Client: The target is the type VI secretion amidase effector Tae4: MVASVLRNITLDDSQPSGMLPYDKNCVAMTFSRLLGVGVYATINFFLQKQWIKNAKDLENDNTIELVIGKLDLQERYKKQSWATVKTGMQGMPDGRYFATNWGIEDSKAKAGHAFAIIKKGGVGVAGNNAEDTDRPYHSQISDSHLISVYGPIG

My starting nanobody is: QVQLQESGGGLVQPGGSLRLSCAASGSVSDMNLMGWYRQTPGNQRELVATINTYGLTIYADSLKGRFTISRENAENTVYLQMNSLKPEDTAIYYCKYKDFGAFYSDKAYWGQGTQVTVSS

Folding the sequences together gives this model.
């Protein structure tokens, strides 16, 4: 169950205090998909746990790794080609995974995009753009992109 | 497309109890968030309580202890038990459904609303 970290927790779904509306950060939206609650509730949970000090901390890779660890998401792939990840994920447990796309060359220390992998028999990629109908995110991932995968949650 | 069917509202005296129900049908995902918001005239809808498929709950702080949300996943139905009702709880209560499936969407589904009136 997701819930050892989340057991017996009542979440706050209000807009975080002192923030402008926050609704398009791909990291926060990806965790929101894993937790199955809204982005504000997700951010407020991380704030209440003091895993972050403000929503912008989720732009920092070290902070993202901290949250991944706090949610007990198992590292499955670290910066492996998408071709390798797609094949290997066929053998992984069903569930929801946090993934990051590092592009082709990781001389930069920052991941370019977070997304969810939803495994339910087959491997599905949950897009983070608001309009997935014309260009679903999985069609934008090159086989040579370096992908990290953590999970499944719960 | 998701359809929501609400029931359970009505008139009750202060201190009384009501139980609201909301059933989702149609293209219901295996991960969703359901619950209630309420609205009084001249105000925005405010959170009452929500619960996701895992049973993770969100409550408005002022309502903790008096209201309890639960769900029956086999029937995609959520229930709100409202106890110790006060005149301030008088509002239209709207069921809300939000999908957390494979694709992100801003779309939320709302019920038609059910009136709860707490009056002596």
């Amino acid at each position: 169950m997701v819930a050892s970290v989340l057991r017996n927790i009542t979440l706050d779904d209000s807009q975080p205090s002192g923030m402008l509306p926050y609704d398009k950060n791909c990291v926060a939206m990806t965790f929101s998909r894993l937790l199955g609650v809204g982005v504000y509730a997700t951010i407020n949970f991380f704030l209440q746990k003091q895993w972050i000090k403000n929503a912008k901390d989720l732009e920092n890779d070290n902070t993202i790794e901290l949250v991944i660890g706090k949610l007990d998401l198992q590292e499955r792939y670290k910066k492996q080609s998408w071709a390798t990840v797609k094949t290997g994920m066929q053998g992984m447990p069903d569930g929801r995974y946090f993934a990051t796309n590092w592009g082709i060359e990781d001389s930069k220390a920052k991941a370019g995009h977070a997304f969810a992998i939803i495994k339910k028999g087959g491997v599905g990629v949950a897009g983070n753009n608001a309009e997935d109908t014309d260009r679903p995110y999985h069609s934008q991932i090159s086989d040579s992109h370096l992908i990290s995968v953590y999970g499944p949650i719960g | 497309q998701v359809q929501l069917q609400e029931s359970g509202g009505g008139l009750v005296q202060p201190g009384g109890s009501l139980r609201l129900s909301c059933a989702a049908s149609g293209s219901v995902s295996d991960m969703n968030l359901m619950g209630w918001y309420r609205q009084t005239p001249g105000n925005q809808r405010e959170l009452v309580a929500t619960i996701n498929t895992y049973g993770l709950t969100i409550y408005a702080d002022s309502l903790k202890g008096r209201f309890t949300i639960s769900r029956e996943n086999a029937e995609n139905t959520v229930y709100l038990q409202m106890n110790s009702l006060k005149p301030e709880d008088t509002a239209i209560y709207y069921c809300k459904y939000k999908d957390f499936g494979a694709f992100y969407s801003d779309k939320a589904y709302w019920g038609q609303g059910t009136q709860v009136t707490v009056s002596s």

Where do they meet?

Consultant: With each chain numbered sequentially, all three binder CDRs converge around target Leu35, Gly36 and Val37. CDR2 also runs along the target strand carrying Thr10 and Leu11, while CDR1 and CDR3 reach target Arg96. Every structure and outcome here is computed, not measured.

Client: Does binding survive Asn52Asp intact?

Consultant: No, predicted binding weakens sharply. Asn52 in CDR2 hydrogen-bonds to the backbone of target Leu35 and Gly36, whereas Asp yields no reliable pose. It probably fails because it cannot donate hydrogen bonds as the amide does.

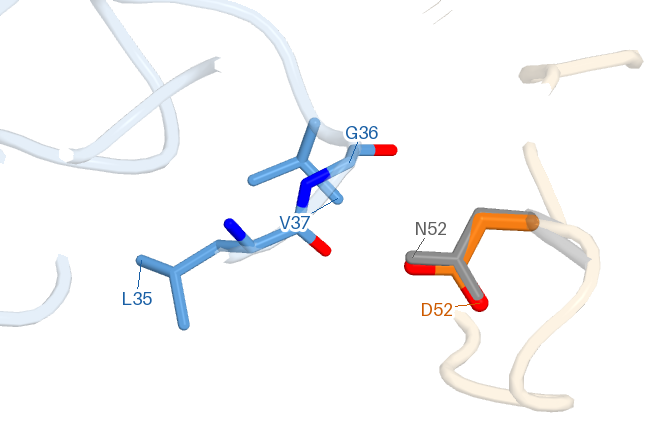
Asn52Asp overlaid on the earlier pose near target Leu35 and Gly36, with the old side chain gray, the new orange and target residues blue. The close-ups each come from a single predicted structure, whose polar contacts are dashed; the discussion ignores those that don't recur across predictions.

Client: Does Phe100Asn give the target a stronger partner?

Consultant: No, a far weaker one is predicted. Phe100 in CDR3 rests against target Gly36 and Val37, and with Asn the placement becomes uncertain. A small polar group likely covers this nonpolar patch poorly.

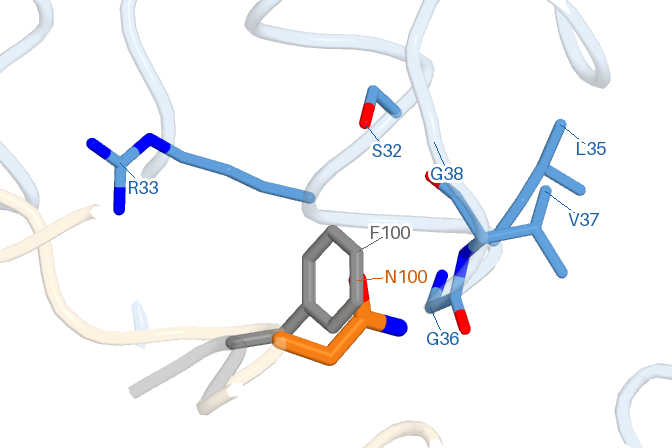
Phe100Asn overlaid on the earlier pose near target Gly36 and Val37.

Client: How's binding affected by Ser105Gly?

Consultant: Positively, in the prediction, so we keep it. Ser105 in CDR3 only grazes target Arg33, and Gly makes no lasting contact. The contacts don't explain the gain, though glycine may let the loop settle more comfortably.

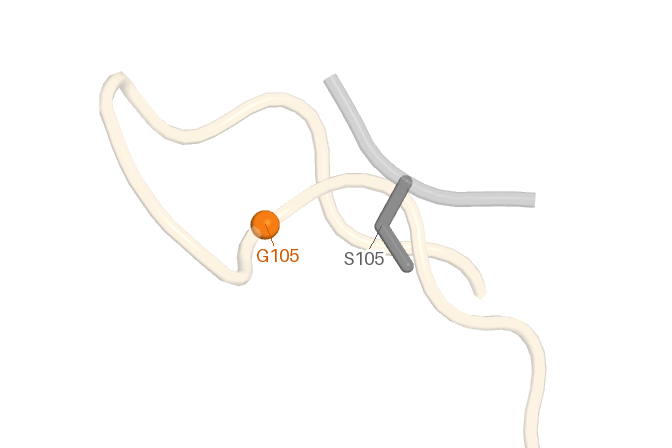
Ser105Gly, with the old binder overlaid on the new pose and no target residue close enough to draw.

Client: Verdict on Leu33Glu?

Consultant: Predicted to be beneficial, and it joins Ser105Gly in the best design so far. Leu33 in CDR1 leans on target Val37, while Glu only brushes Gly36 and Val37. No new salt bridge appears, so the cause is unclear.

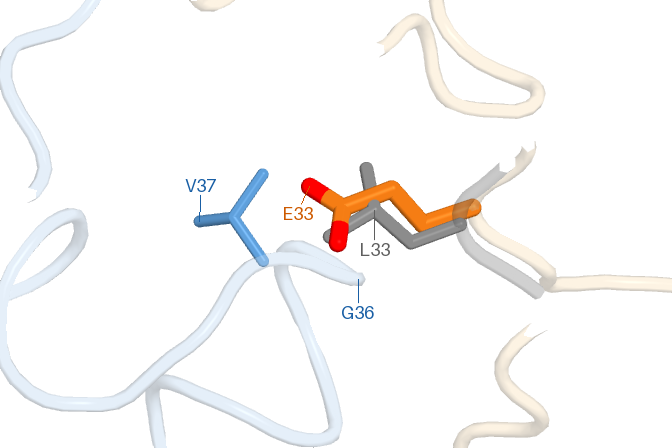
Leu33Glu beside target Gly36 and Val37.

Client: Does binding hold up with Ala102Val?

Consultant: Yes, predicted binding is about the same, so Ala stays. In CDR3, it packs against target Ile118 and its backbone hydrogen-bonds to target Arg33. Val trades these for light touches around Ile118 and Val125, while binder Phe103 and Tyr104 gain packing, perhaps compensating.

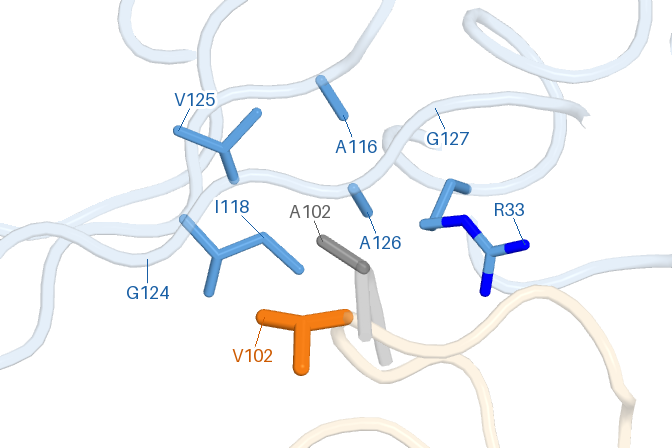
Ala102Val near target Arg33, Ile118 and Val125.

Client: Would Ile58Lys make a stronger partner than the best design so far?

Consultant: No, a much weaker one, as modelled. Ile58 in CDR2 sits against target Leu11 and Asp13. Lys forms a salt bridge with Asp13 but loses Leu11, suggesting that the hydrophobic contact is worth more than the charge pair.

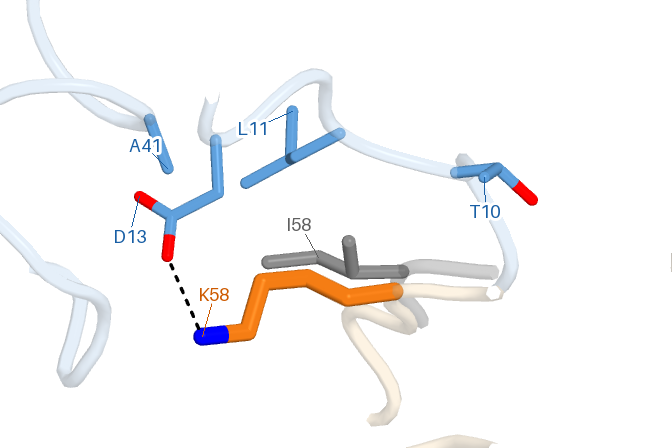
Ile58Lys beside target Leu11 and Asp13.

Client: How does Met31Phe affect binding?

Consultant: Very negatively, in the prediction. Met31 in CDR1 contacts target Gly36 and Arg96, and Phe adds Leu34 and Leu35. However, binder Asp30 switches its salt bridge from target Arg96 to Lys120, and binder Tyr54 loses target Leu35. The bulky ring may be displacing its neighbors.

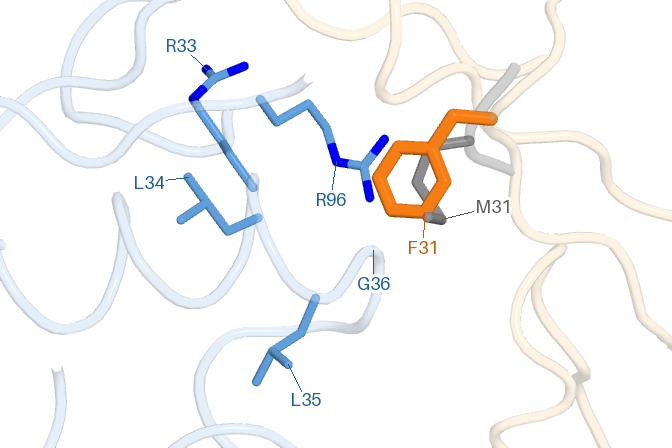
Met31Phe among target Leu34, Leu35, Gly36 and Arg96.

Client: Your verdict on Tyr54Arg?

Consultant: Strongly detrimental to predicted binding. Tyr54 in CDR2 lies against target Leu6 and Leu35. Arg keeps Leu35, reaches Ile153 and hydrogen-bonds to the Gly154 backbone, but the pose shifts and binder Thr57 loses its hydrogen bond to target Thr10. The ring seems better suited to seating CDR2 on these leucines.

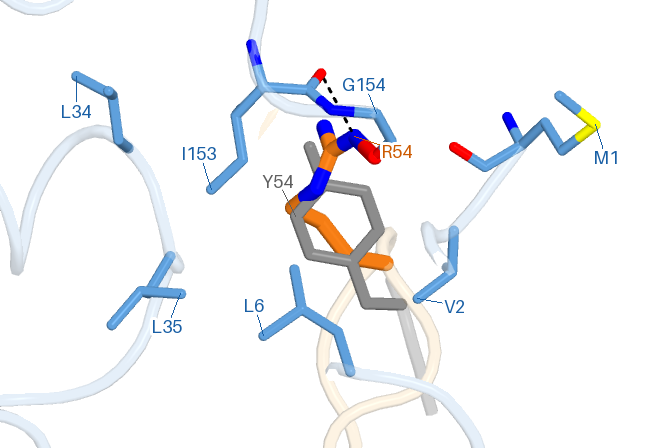
Tyr54Arg near target Leu6, Leu35, Ile153 and Gly154.

Client: Does binding survive Tyr54Val intact?

Consultant: No, it is predicted to weaken. Val only skims target Val2 and Leu35, and binder Thr57 loses a backbone hydrogen bond with target Ile9. Hydrophobicity alone appears insufficient without the ring's reach.

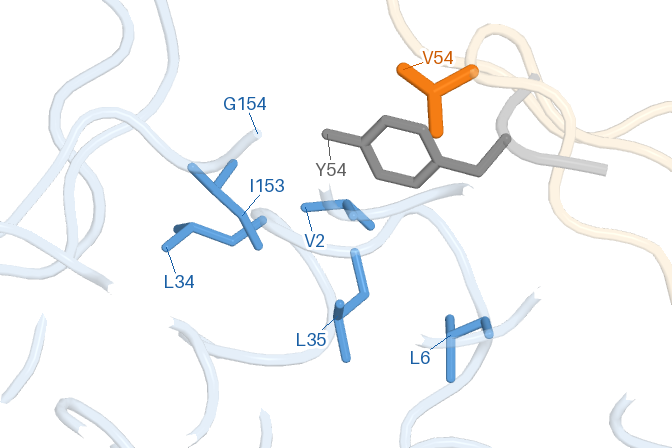
Tyr54Val near target Val2, Leu6 and Leu35.

Client: Does Glu33Gln give the target a stronger partner?

Consultant: No, an equivalent one is predicted, so Glu stays. Both lightly touch target Gly36 and Val37, which suggests the earlier gain over Leu doesn't depend on negative charge.

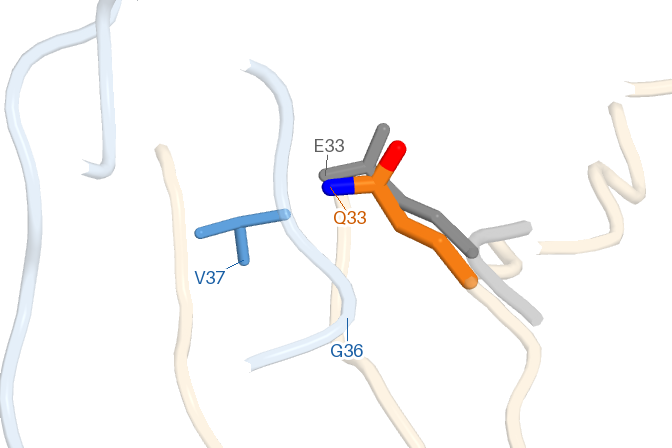
Glu33Gln beside target Gly36 and Val37.

Client: How's binding affected by Tyr104Ser?

Consultant: It isn't, really, according to the prediction, and Tyr stays. This CDR3 residue only grazes target Arg33 and Thr133, and Ser still brushes Thr133, so there seems little to lose in this pose.

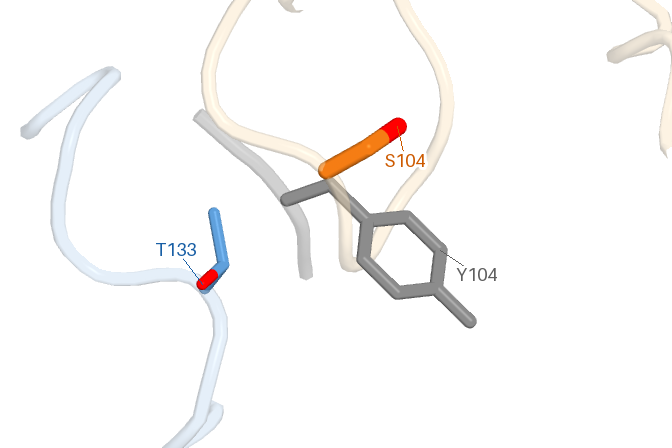
Tyr104Ser beside target Thr133.

Client: Verdict on Ile58Val?

Consultant: Predicted to be highly detrimental. Val keeps target Leu11 but loses Asp13. Binder Thr57 also loses hydrogen bonds to target Ile9 and Thr10, and binder Tyr54 leaves target Leu6. Taken with the Lys result, this suggests CDR2 relies on a side chain that spans both Leu11 and Asp13.

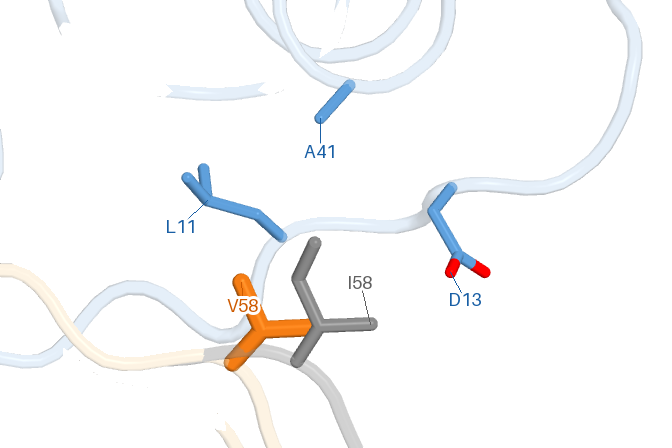
Ile58Val beside target Leu11 and Asp13.

Client: Does binding withstand Glu33Arg?

Consultant: No, predicted binding drops steeply. Glu's light contact with target Gly36 and Val37 gives way to no dependable pose. Since Gln is tolerated, Arg's length or positive charge is a likelier culprit than losing the acid.

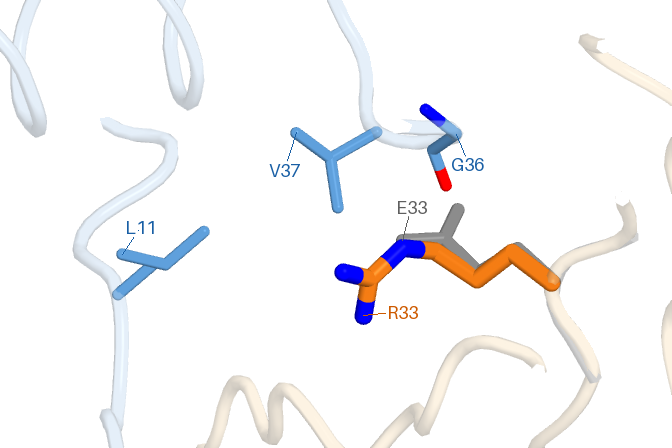
Glu33Arg overlaid on the earlier pose near target Gly36 and Val37.

Client: Would Met31Ile make a stronger partner than the best design so far?

Consultant: Yes, a stronger one is predicted, and we carry it forward. Ile gives up Met's contact with target Gly36 but still packs against Arg96 and adds a hydrogen bond to it through the binder backbone. Binder Tyr104 also gains packing on target Thr133 and a hydrogen bond to the Arg135 backbone. A compact, branched side chain may seat the loop better than Met or Phe.

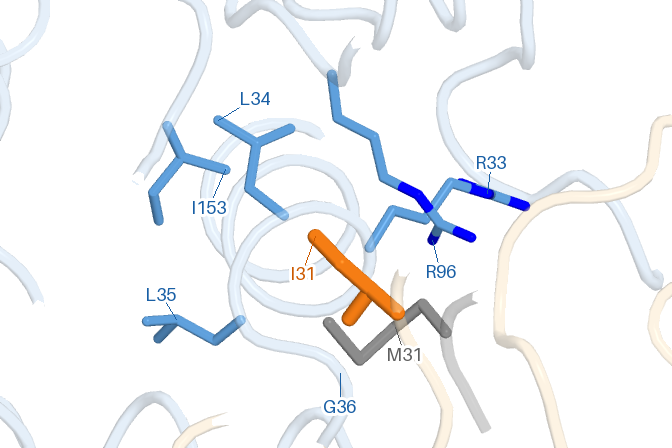
Met31Ile near target Gly36 and Arg96.

Client: What does Phe103Pro do to binding?

Consultant: It harms it badly, in the prediction. Phe103 in CDR3 covers target Val125, Ala126 and Pro136, while Pro leaves no convincing pose. Both losing the aromatic ring and constraining the backbone could contribute.

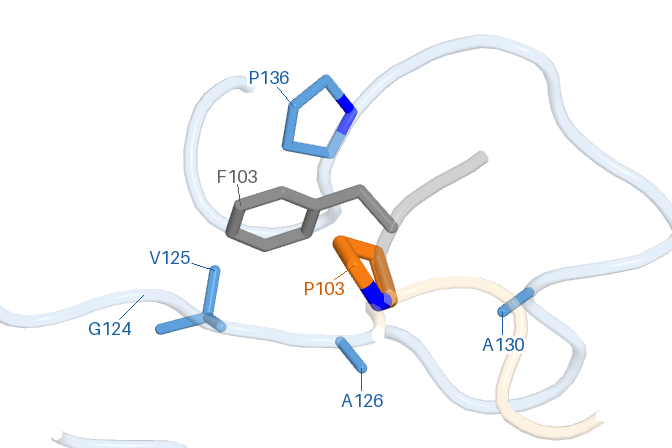
Phe103Pro overlaid on the earlier pose near target Val125, Ala126 and Pro136.

Client: And the verdict on Asp30Leu?

Consultant: Severely detrimental, as computed. Asp30 in CDR1 forms a salt bridge with target Arg96, and with Leu no trustworthy pose emerges. Removing that charge pair is the likely reason.

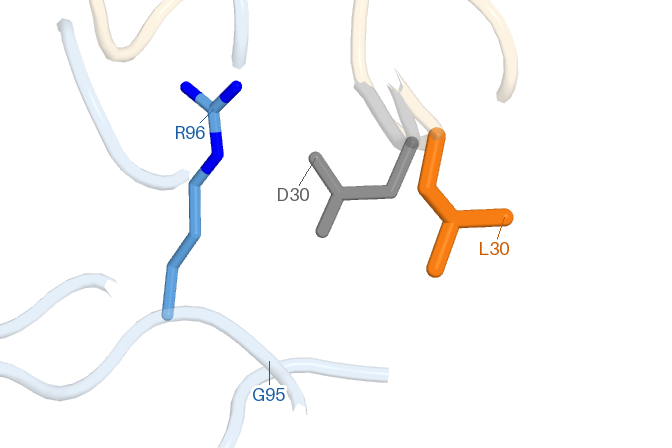
Asp30Leu overlaid on the earlier pose beside target Arg96.

Client: Does binding survive Phe103Gly intact?

Consultant: No, it is predicted to be far weaker, with no clear placement. Gly has no side chain to cover target Val125, Ala126 and Pro136. Since flexible Gly and rigid Pro both fare badly, the missing phenyl ring is the simplest explanation.

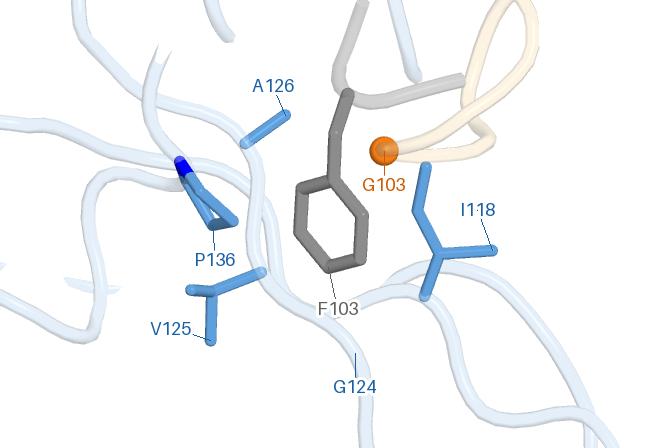
Phe103Gly overlaid on the earlier pose near target Val125, Ala126 and Pro136.

Client: Does Asp99Ile give the target a stronger partner?

Consultant: No, a far weaker one is predicted, without a credible pose. Asp99 in CDR3 hydrogen-bonds to target Arg96 through its own backbone, which Ile could also do, so that contact doesn't explain the loss. Asp may shape the loop or complement the nearby positive charge.

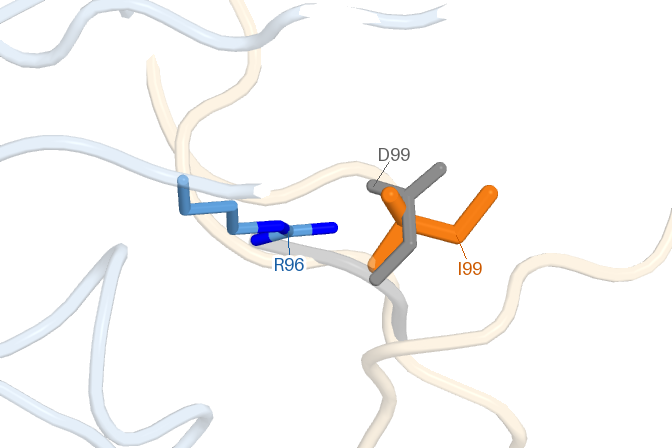
Asp99Ile overlaid on the earlier pose beside target Arg96.

Client: Which design is best overall?

Consultant: Met31Ile + Leu33Glu + Ser105Gly, which is predicted to bind far better than the start and has a confidently modelled interface. Its sequence is: QVQLQESGGGLVQPGGSLRLSCAASGSVSDINEMGWYRQTPGNQRELVATINTYGLTIYADSLKGRFTISRENAENTVYLQMNSLKPEDTAIYYCKYKDFGAFYGDKAYWGQGTQVTVSS

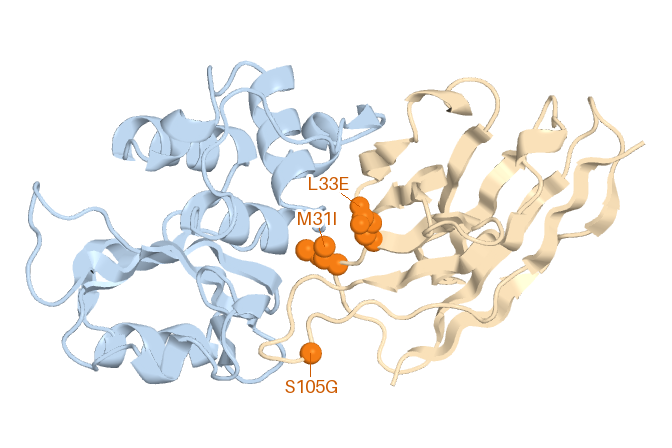
The final complex, with the target pale blue, the binder pale orange and the side chains that differ from the start as orange spheres.

Client: So what does this target want from a binder?

Consultant: The predictions favor aromatic cover on three nonpolar target patches: binder Tyr54 on Leu6, Leu35 and Ile153, Phe100 on Gly36 to Gly38, and Phe103 on Val125, Ala126 and Pro136. In CDR2, they favor Asn52's amide against the target backbone, and Ile58 spanning target Leu11 and Asp13, apparently helping binder Thr57 pair with the target strand. Around target Arg96, they favor the binder's acidic Asp30 and Asp99 and compact, hydrophobic Ile31.

Elsewhere on the binder, Glu or Gln suits position 33 and Gly suits 105. Position 102 accepts Ala or Val. Position 104 tolerates Ser alongside Met31, but that may not hold with Ile31, where Tyr104 engages target Thr133 to Pro136.

The predictions argue against removing those aromatic rings or the acids at 30 and 99, shortening Ile58, or placing Phe at 31, Asp at 52 or a long positive side chain at 33, 54 or 58. Here, a new contact is a poor trade when it unsettles the ones around it.